Researcher: The target is Sesquipedalian, from Anaeramoeba flamelloides: MSQQTKTKTKNETKTKEGYLFRKKVIGWKKNYFCLNGVNLTFYESRENKKLLGTIDISEAHMLPETDEKNSKHSFILTLHLPGGKSIKVSTDTQFNRDLWMKHIEENQEQTSEEN

The starting minibinder is: SEEATILRMAYKRLRRLARYGKLTARKKLYIARRKLKRLARRHPSAARFLEEIFEEFRRYVEAQQ

Computed backbone of the complex, before any changes:
Amino acid sequence: MSQQTKTKTKNETKTKEGYLFRKKVIGWKKNYFCLNGVNLTFYESRENKKLLGTIDISEAHMLPETDEKNSKHSFILTLHLPGGKSIKVSTDTQFNRDLWMKHIEENQEQTSEEN
Amino acid sequence: SEEATILRMAYKRLRRLARYGKLTARKKLYIARRKLKRLARRHPSAARFLEEIFEEFRRYVEAQQ
């Protein structure tokens, strides 16, 4: 590889898709999230691609948390956005939460290097 | 040099984080440590300098208390 493949690293981590629970005023709602570059877009479901929102994660500050009292929503990731806004998502496994966090970080770093 | 570029990126990122108003010093330190650790893995020659930058950042955010 190893390698260095010619296509490039820069695009290696640009997309990730999957369901996440999104925190609502009360409770959590399962939505389909798509990370493409610095755009994190979420839809009602994979089958019903009704657009619910798009988030620019380029300057997001991420905080992981674990809520041991909540088995379905134990592994929380909060994205703190410019202007004091935030979005909170969760998963039922630490691996999935951490993988989303890693992909977001990689894309943040790619955008930062281009500036 | 590559190292100088990496250090400028680190300072820029940490300055933005220091100014973010809705995070406690402890949360800022967690985020900063994670960002600098990732940079140090990608750029091992800068690792000692990145550690110094983290210590400077820690003193700065703790002094804002």
């Amino acid at each position: 590889m190893s390698q260095q493949t010619k296509t490039k690293t820069k695009n290696e981590t640009k997309t990730k898709e999957g369901y996440l629970f999104r925190k609502k005023v009360i409770g959590w709602k399962k939505n389909y999230f798509c990370l493409n570059g610095v755009n994190l877009t979420f839809y009602e479901s994979r089958e019903n691609k009704k657009l619910l929102g798009t988030i620019d994660i380029s300057e997001a500050h991420m905080l992981p948390e674990t809520d041991e009292k909540n088995s379905k929503h134990s592994f929380i990731l909060t994205l703190h956005l410019p202007g004091g806004k935030s979005i909170k998502v969760s998963t039922d496994t630490q691996f999935n939460r951490d993988l989303w966090m890693k992909h977001i970080e990689e894309n943040q770093e790619q955008t930062s290097e281009e500036n | 040099s590559e190292e100088a570029t990496i250090l400028r990126m680190a300072y820029k990122r940490l300055r933005r984080l220091a100014r973010y108003g809705k995070l406690t010093a402890r949360k800022k330190l967690y985020i900063a440590r994670r960002k600098l650790k990732r940079l140090a893995r990608r750029h091992p020659s800068a690792a000692r300098f990145l550690e110094e930058i983290f210590e400077e950042f820690r003193r700065y955010v703790e002094a804002q208390q």

Modeller: All structures and binding outcomes here are computed, and none has been checked by experiment.

Researcher: The binder's G21 sits in a loop, without steady target contact. Is G21E predicted to bind more strongly or weakly than the starting design?

Modeller: Far more weakly, with no reliable bound arrangement. This loop may depend on glycine's flexibility in the starting sequence, but contacts don't explain the loss. The starting design remains the running best.

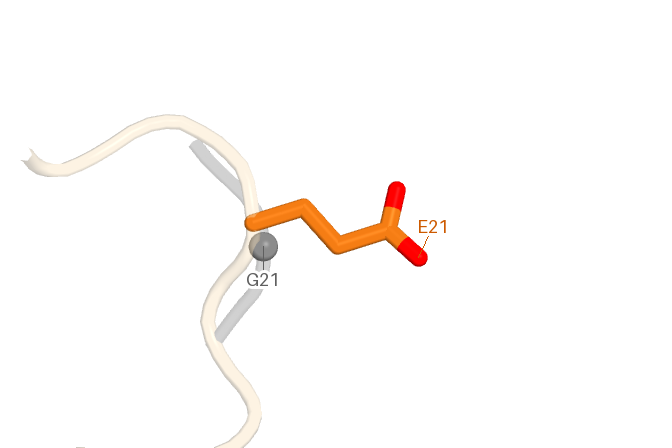
G21E, with no target residue near enough to draw; close-ups show old side chains gray, new ones orange and target residues blue. Throughout, dashed lines are the polar contacts of just the one model drawn; a bond that most other predictions lack is treated as absent in the text.

Researcher: M9 in helix 1 grazes target E113, and R42 in helix 2 forms a salt bridge with it. Loop residue Y20 lies against target H61, H80 and L81, hydrogen-bonding to L81's backbone. What is the net predicted effect of M9R/Y20S/R42Y?

Modeller: A large loss in binding, and the placement becomes uncertain. Losing the aromatic ring at 20 or the charge at 42 could be responsible, but the replacements aren't separated.

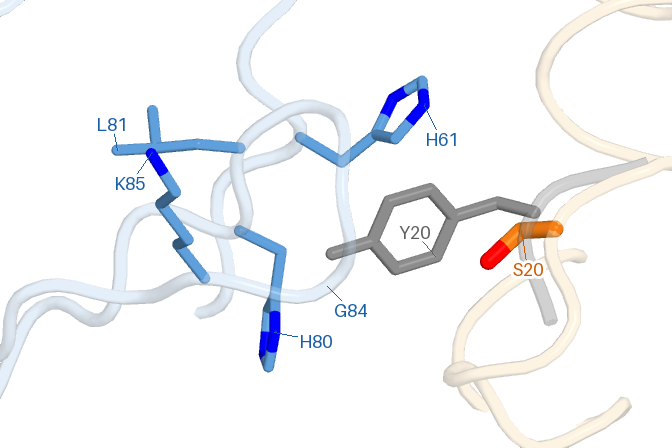
Y20S, laid onto the earlier design's pose, with target H61, H80 and L81.

Researcher: E3 in helix 1 has no steady target contact, Y20 has those loop contacts, and K27 in helix 2 rests on target L63. With E3V/Y20F/K27Q, do we lose predicted affinity?

Modeller: No, we gain a great deal, and this becomes the running best. F20 keeps the ring's packing and adds target P82, without the backbone hydrogen bond. Q27 still meets L63, and V3 stays clear. Binder I31 gains target H61, while binder R16 loses its salt bridge to target E59. A less polar ring may fit this patch better, though no single replacement can take the credit.

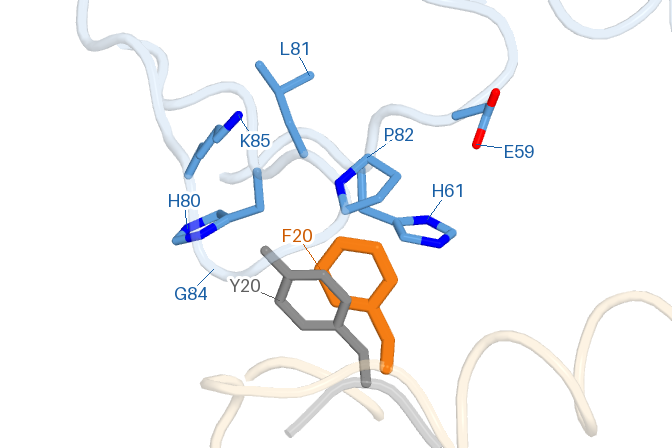
Y20F beside target H61, H80, L81 and P82.

Researcher: In the loop, K22 touches target G84 and L23 touches target H80. R38 in helix 2 packs and forms salt bridges with target E105 and E109. Which word fits K22F/L23F/R38W's predicted binding, stronger or weaker?

Modeller: Weaker, by a wide margin, with no convincing complex. Tryptophan cannot balance those glutamates' charges, and the phenylalanines may crowd the loop. Either could contribute.

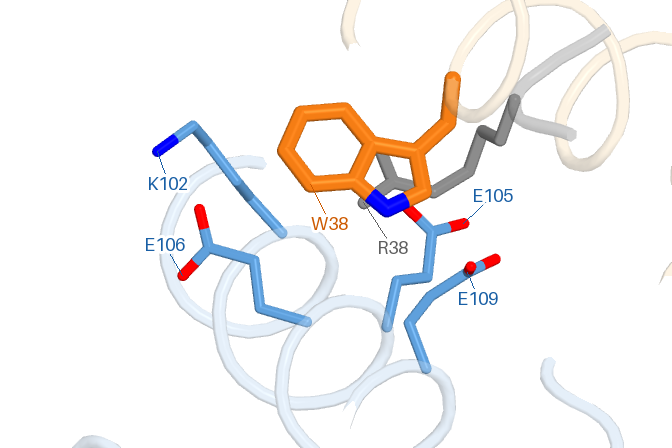
R38W with target E105 and E109.

Researcher: In helix 2, Y30 lies on target L63 and P64, L39 brushes target E113, and R42 now pairs with target E109 and E113. Is Y30L/L39K/R42Y a predicted upgrade?

Modeller: No, it's a steep downgrade. None of the new residues holds a steady contact, and binder R34 stops packing against target E105. Giving up both a broad ring and a positive charge plausibly loosens this helix's grip.

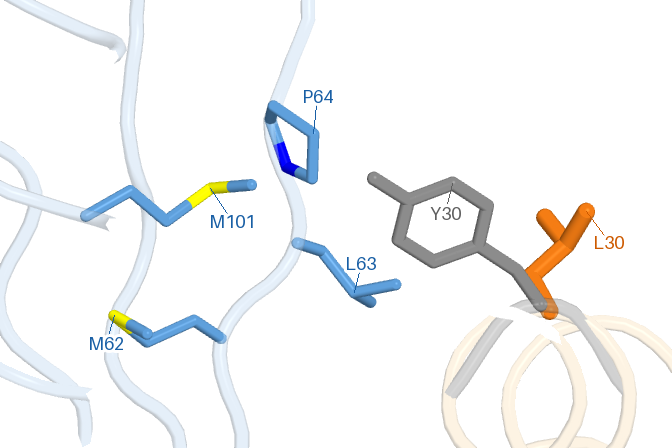
Y30L near target L63 and P64.

Researcher: K22 touches target G84 from the loop. Is K22G a stronger or weaker binder in the model?

Modeller: Stronger, and it becomes the running best. G22 has no steady target contact, so new packing doesn't explain the gain. Glycine may let the loop turn more comfortably.

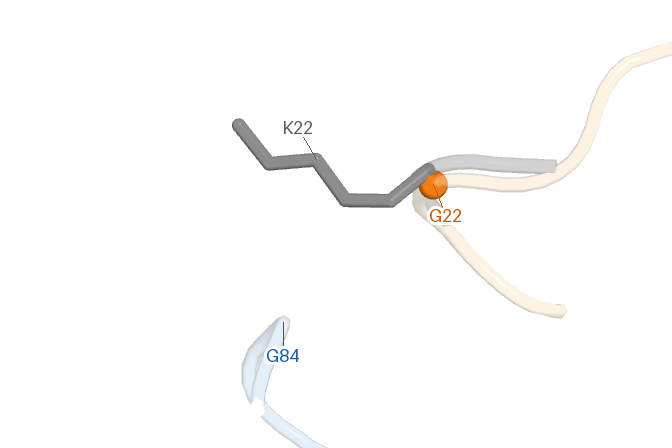
K22G near target G84.

Researcher: M9 in helix 1 now rests against target E113. What net effect is expected from M9R alone?

Modeller: No net effect on binding, so M9 stays. R9 only skims target S112 and E113. Being near a glutamate doesn't guarantee a salt bridge.

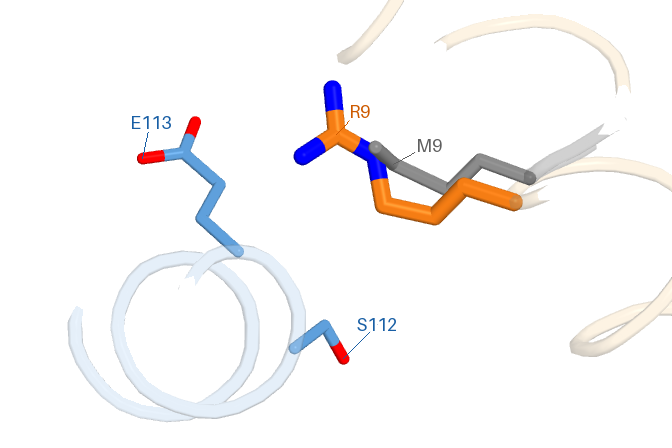
M9R with target S112 and E113.

Researcher: R13 in helix 1 hydrogen-bonds to target S112, F20 covers target H61, H80, L81 and P82, and K35 in helix 2 grazes target H61 and Q108. Does R13L/F20Y/K35Y cost predicted affinity?

Modeller: Yes, it falls sharply. L13 trades S112 for H61, and Y35 makes no steady contact. Y20 packs only against H80, hydrogen-bonding to it and to the backbones of target L81 and K85. Binder R16 picks up target E59. The hydroxyl may draw the ring away from its broader seat, though the other replacements could matter too.

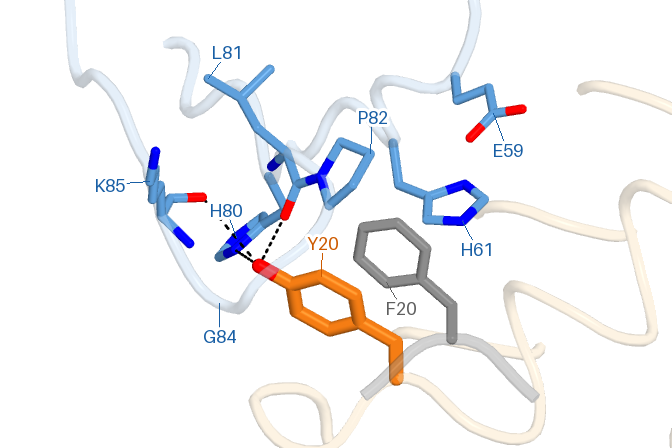
F20Y with target H61, H80, L81, P82 and K85.

Researcher: R42 in helix 2 has a salt bridge to target E113. Stronger or weaker for R42K's modelled binding?

Modeller: Neither; about equal, and R42 stays. Lysine keeps the bridge, suggesting that the positive charge matters more than arginine's shape.

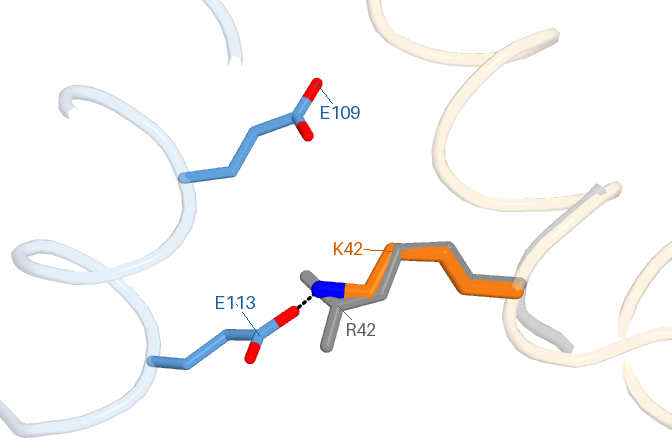
R42K with target E109 and E113.

Researcher: Q27 in helix 2 leans on target L63. Is Q27L expected to be an upgrade?

Modeller: No, it's a major downgrade, with no dependable docking. Pairing leucines sounds attractive, but this site may prefer a slimmer chain with a polar tip. The contacts don't settle why.

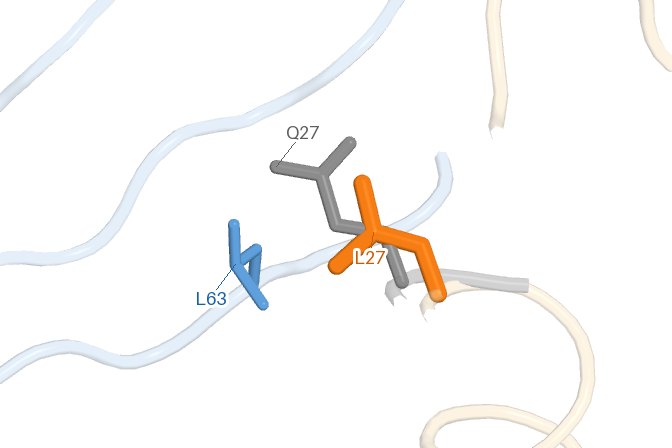
Q27L beside target L63.

Researcher: R13 hydrogen-bonds to target S112, while G21 and helix 2's R41 have no steady target contact. Is R13F/G21E/R41D predicted to be stronger or weaker?

Modeller: Neither, about on par with the running best, which stays. F13 packs against target H61, and E21 and D41 remain unengaged. The S112 hydrogen bond seems dispensable here, perhaps because the ring's packing compensates.

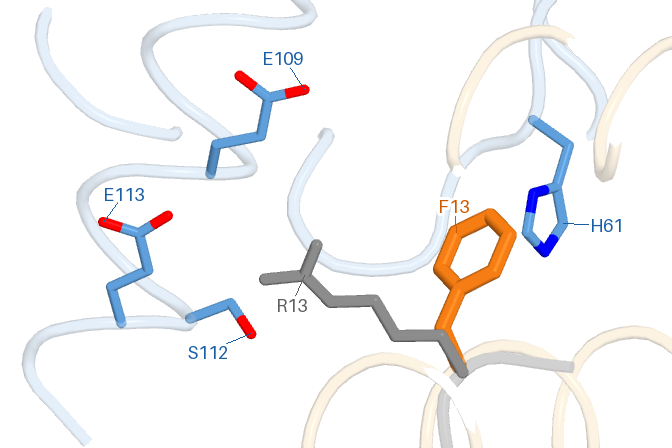
R13F with target H61 and S112.

Researcher: R13 bonds to target S112, Q27 meets target L63, and K35 lightly touches target H61 and Q108. What does R13L/Q27E/K35Y do to computed binding?

Modeller: It brings a large net loss. E27 still touches L63, but L13 and Y35 have no steady partners. Removing positive charges and adding a negative one may suit this glutamate-rich surface poorly. R13L/K35Y also appeared in an earlier large loss, making that pair suspect without isolating either.

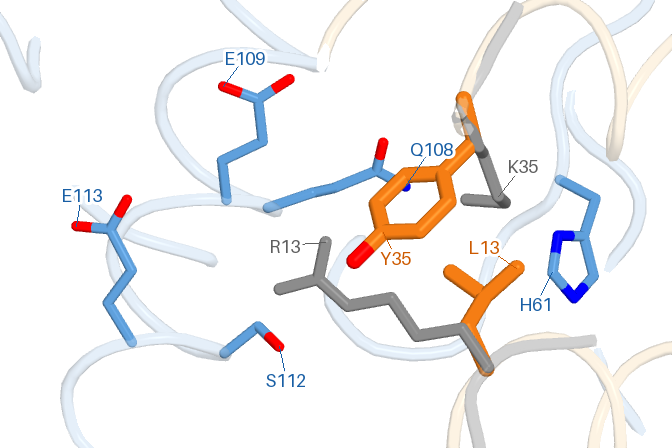
R13L/K35Y with target H61, Q108 and S112.

Researcher: G21 still has no steady target contact. If we make G21E alone on the current running best, do we lose predicted affinity?

Modeller: No, affinity is kept, though G21 stays. E21 makes no steady contact either. The same replacement badly hurt the starting design, so the surrounding sequence matters. Perhaps G22 now supplies the loop's flexibility.

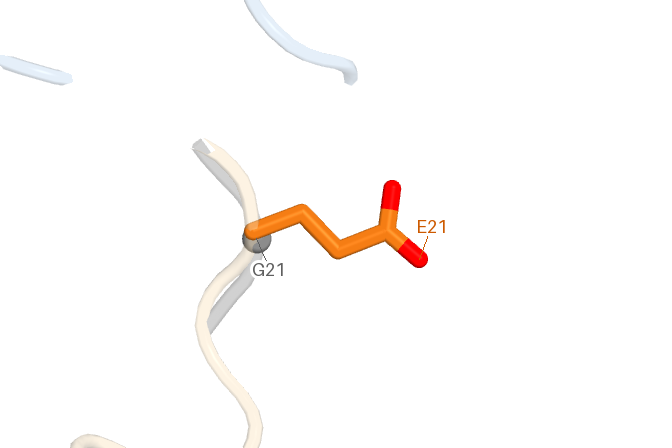
G21E, with no target residue close enough to draw.

Researcher: L39 in helix 2 now lacks steady target contact. Stronger or weaker for L39M's predicted binding?

Modeller: Neither; about equal, so L39 stays. Methionine doesn't engage the target either, and probably serves as a similar hydrophobic filler.

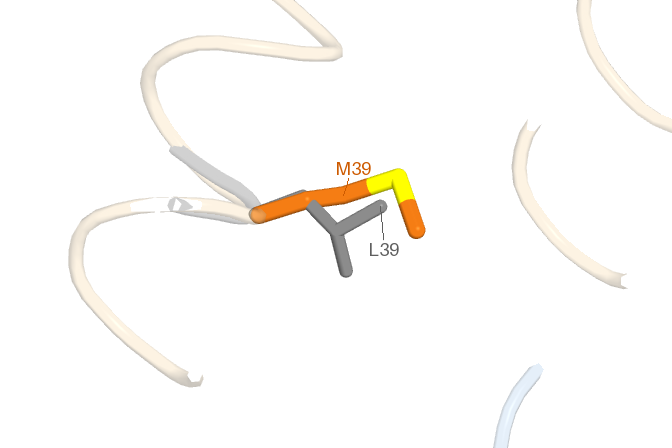
L39M, with no target residue in drawing range.

Researcher: E55 in helix 3 has no steady target contact. Is E55Q a predicted upgrade?

Modeller: No, it's a sideways move and isn't carried forward. Q55 also stays off the target, so the charge here probably matters little.

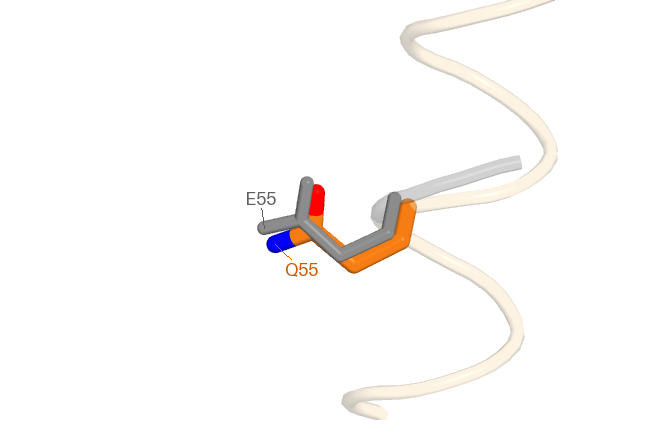
E55Q, with no target residue nearby to show.

Researcher: R13 bonds to target S112, F20 sits on target H61, H80, L81 and P82, and I31 in helix 2 contacts target H61 and L63. Is R13K/F20W/I31M modelled as stronger or weaker?

Modeller: Much weaker, and the binder finds no trustworthy position. Tryptophan may be too large for phenylalanine's seat, or flexible methionine may pack less snugly than isoleucine. R13K can't be excluded either.

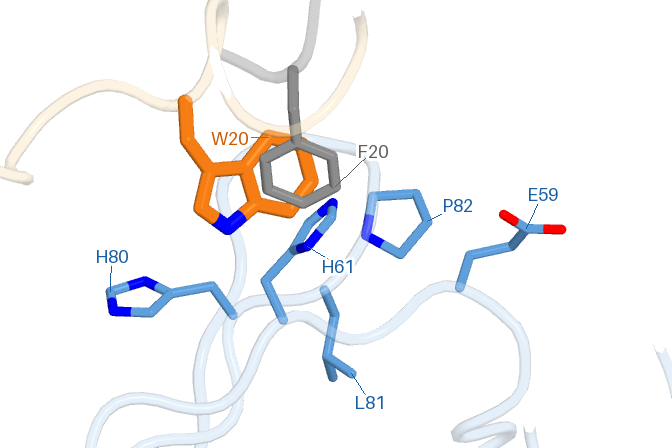
F20W with target H61, H80, L81 and P82.

Researcher: Y30 in helix 2 lies across target L63 and P64. What is Y30F's net effect on predicted binding?

Modeller: Essentially none, and Y30 stays. F30 keeps the same partners, although binder R38 stops packing against target E109. The ring appears to do the work, with little need for the hydroxyl.

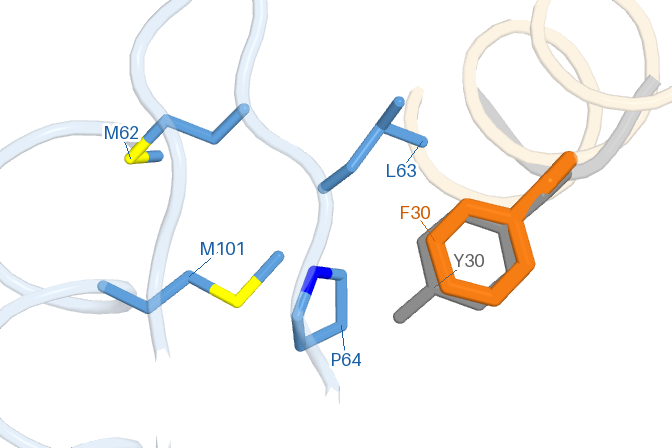
Y30F with target L63 and P64.

Researcher: R34 in helix 2 packs against target M101 and E105, with a salt bridge to E105. Does R34H lose predicted affinity?

Modeller: Yes, affinity falls, so R34 stays. H34 keeps the packing, but a hydrogen bond replaces the salt bridge. Shorter, mostly neutral histidine is probably a poorer partner for glutamate.

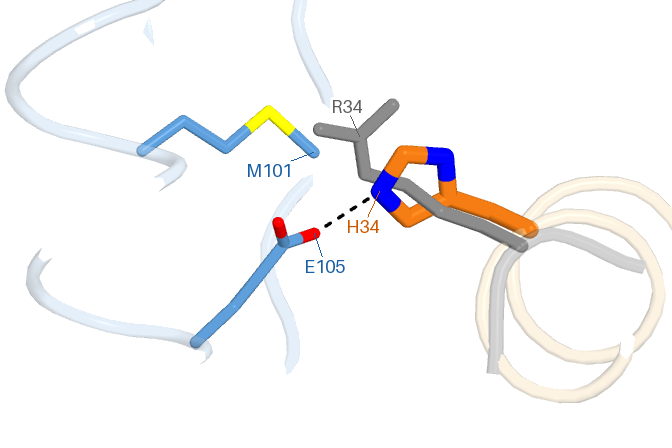
R34H with target M101 and E105.

Researcher: Which design is best overall?

Modeller: The one carrying E3V/Y20F/K22G/K27Q, with a confidently modelled interface and far better predicted binding than the start: SEVATILRMAYKRLRRLARFGGLTARQKLYIARRKLKRLARRHPSAARFLEEIFEEFRRYVEAQQ

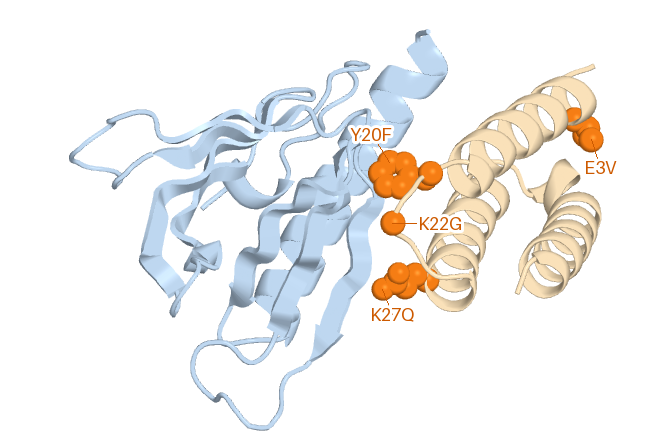
The final complex, with the target pale blue, the binder pale orange and side chains that differ from the start as orange spheres.

Researcher: What does this target want from a binder?

Modeller: The predictions favor packing on its strands and positive charge along its acidic helix. On the strands, they favor binder F20 over target H61, H80, L81 and P82, supported by binder L17, L23 and I31. Target L63 and P64 suit an aromatic ring at binder position 30, either tyrosine or phenylalanine, with glutamine at 27 also meeting L63. In the binder's loop, glycine beats lysine at 22.

Along the helix, they favor binder R34 against target E105, binder R38 against E105 and E109, and arginine or lysine at 42 against E113. Binder positions 9, 39 and 55 tolerate R9, M39 and Q55.

The clearest things to avoid are leucine at 27, histidine at 34, and glutamate at 21 in the starting sequence. The predictions also caution against resizing the ring at 20, putting aromatics in place of the charges at 38 and 42, and R13L/K35Y, though that evidence comes only from combined replacements.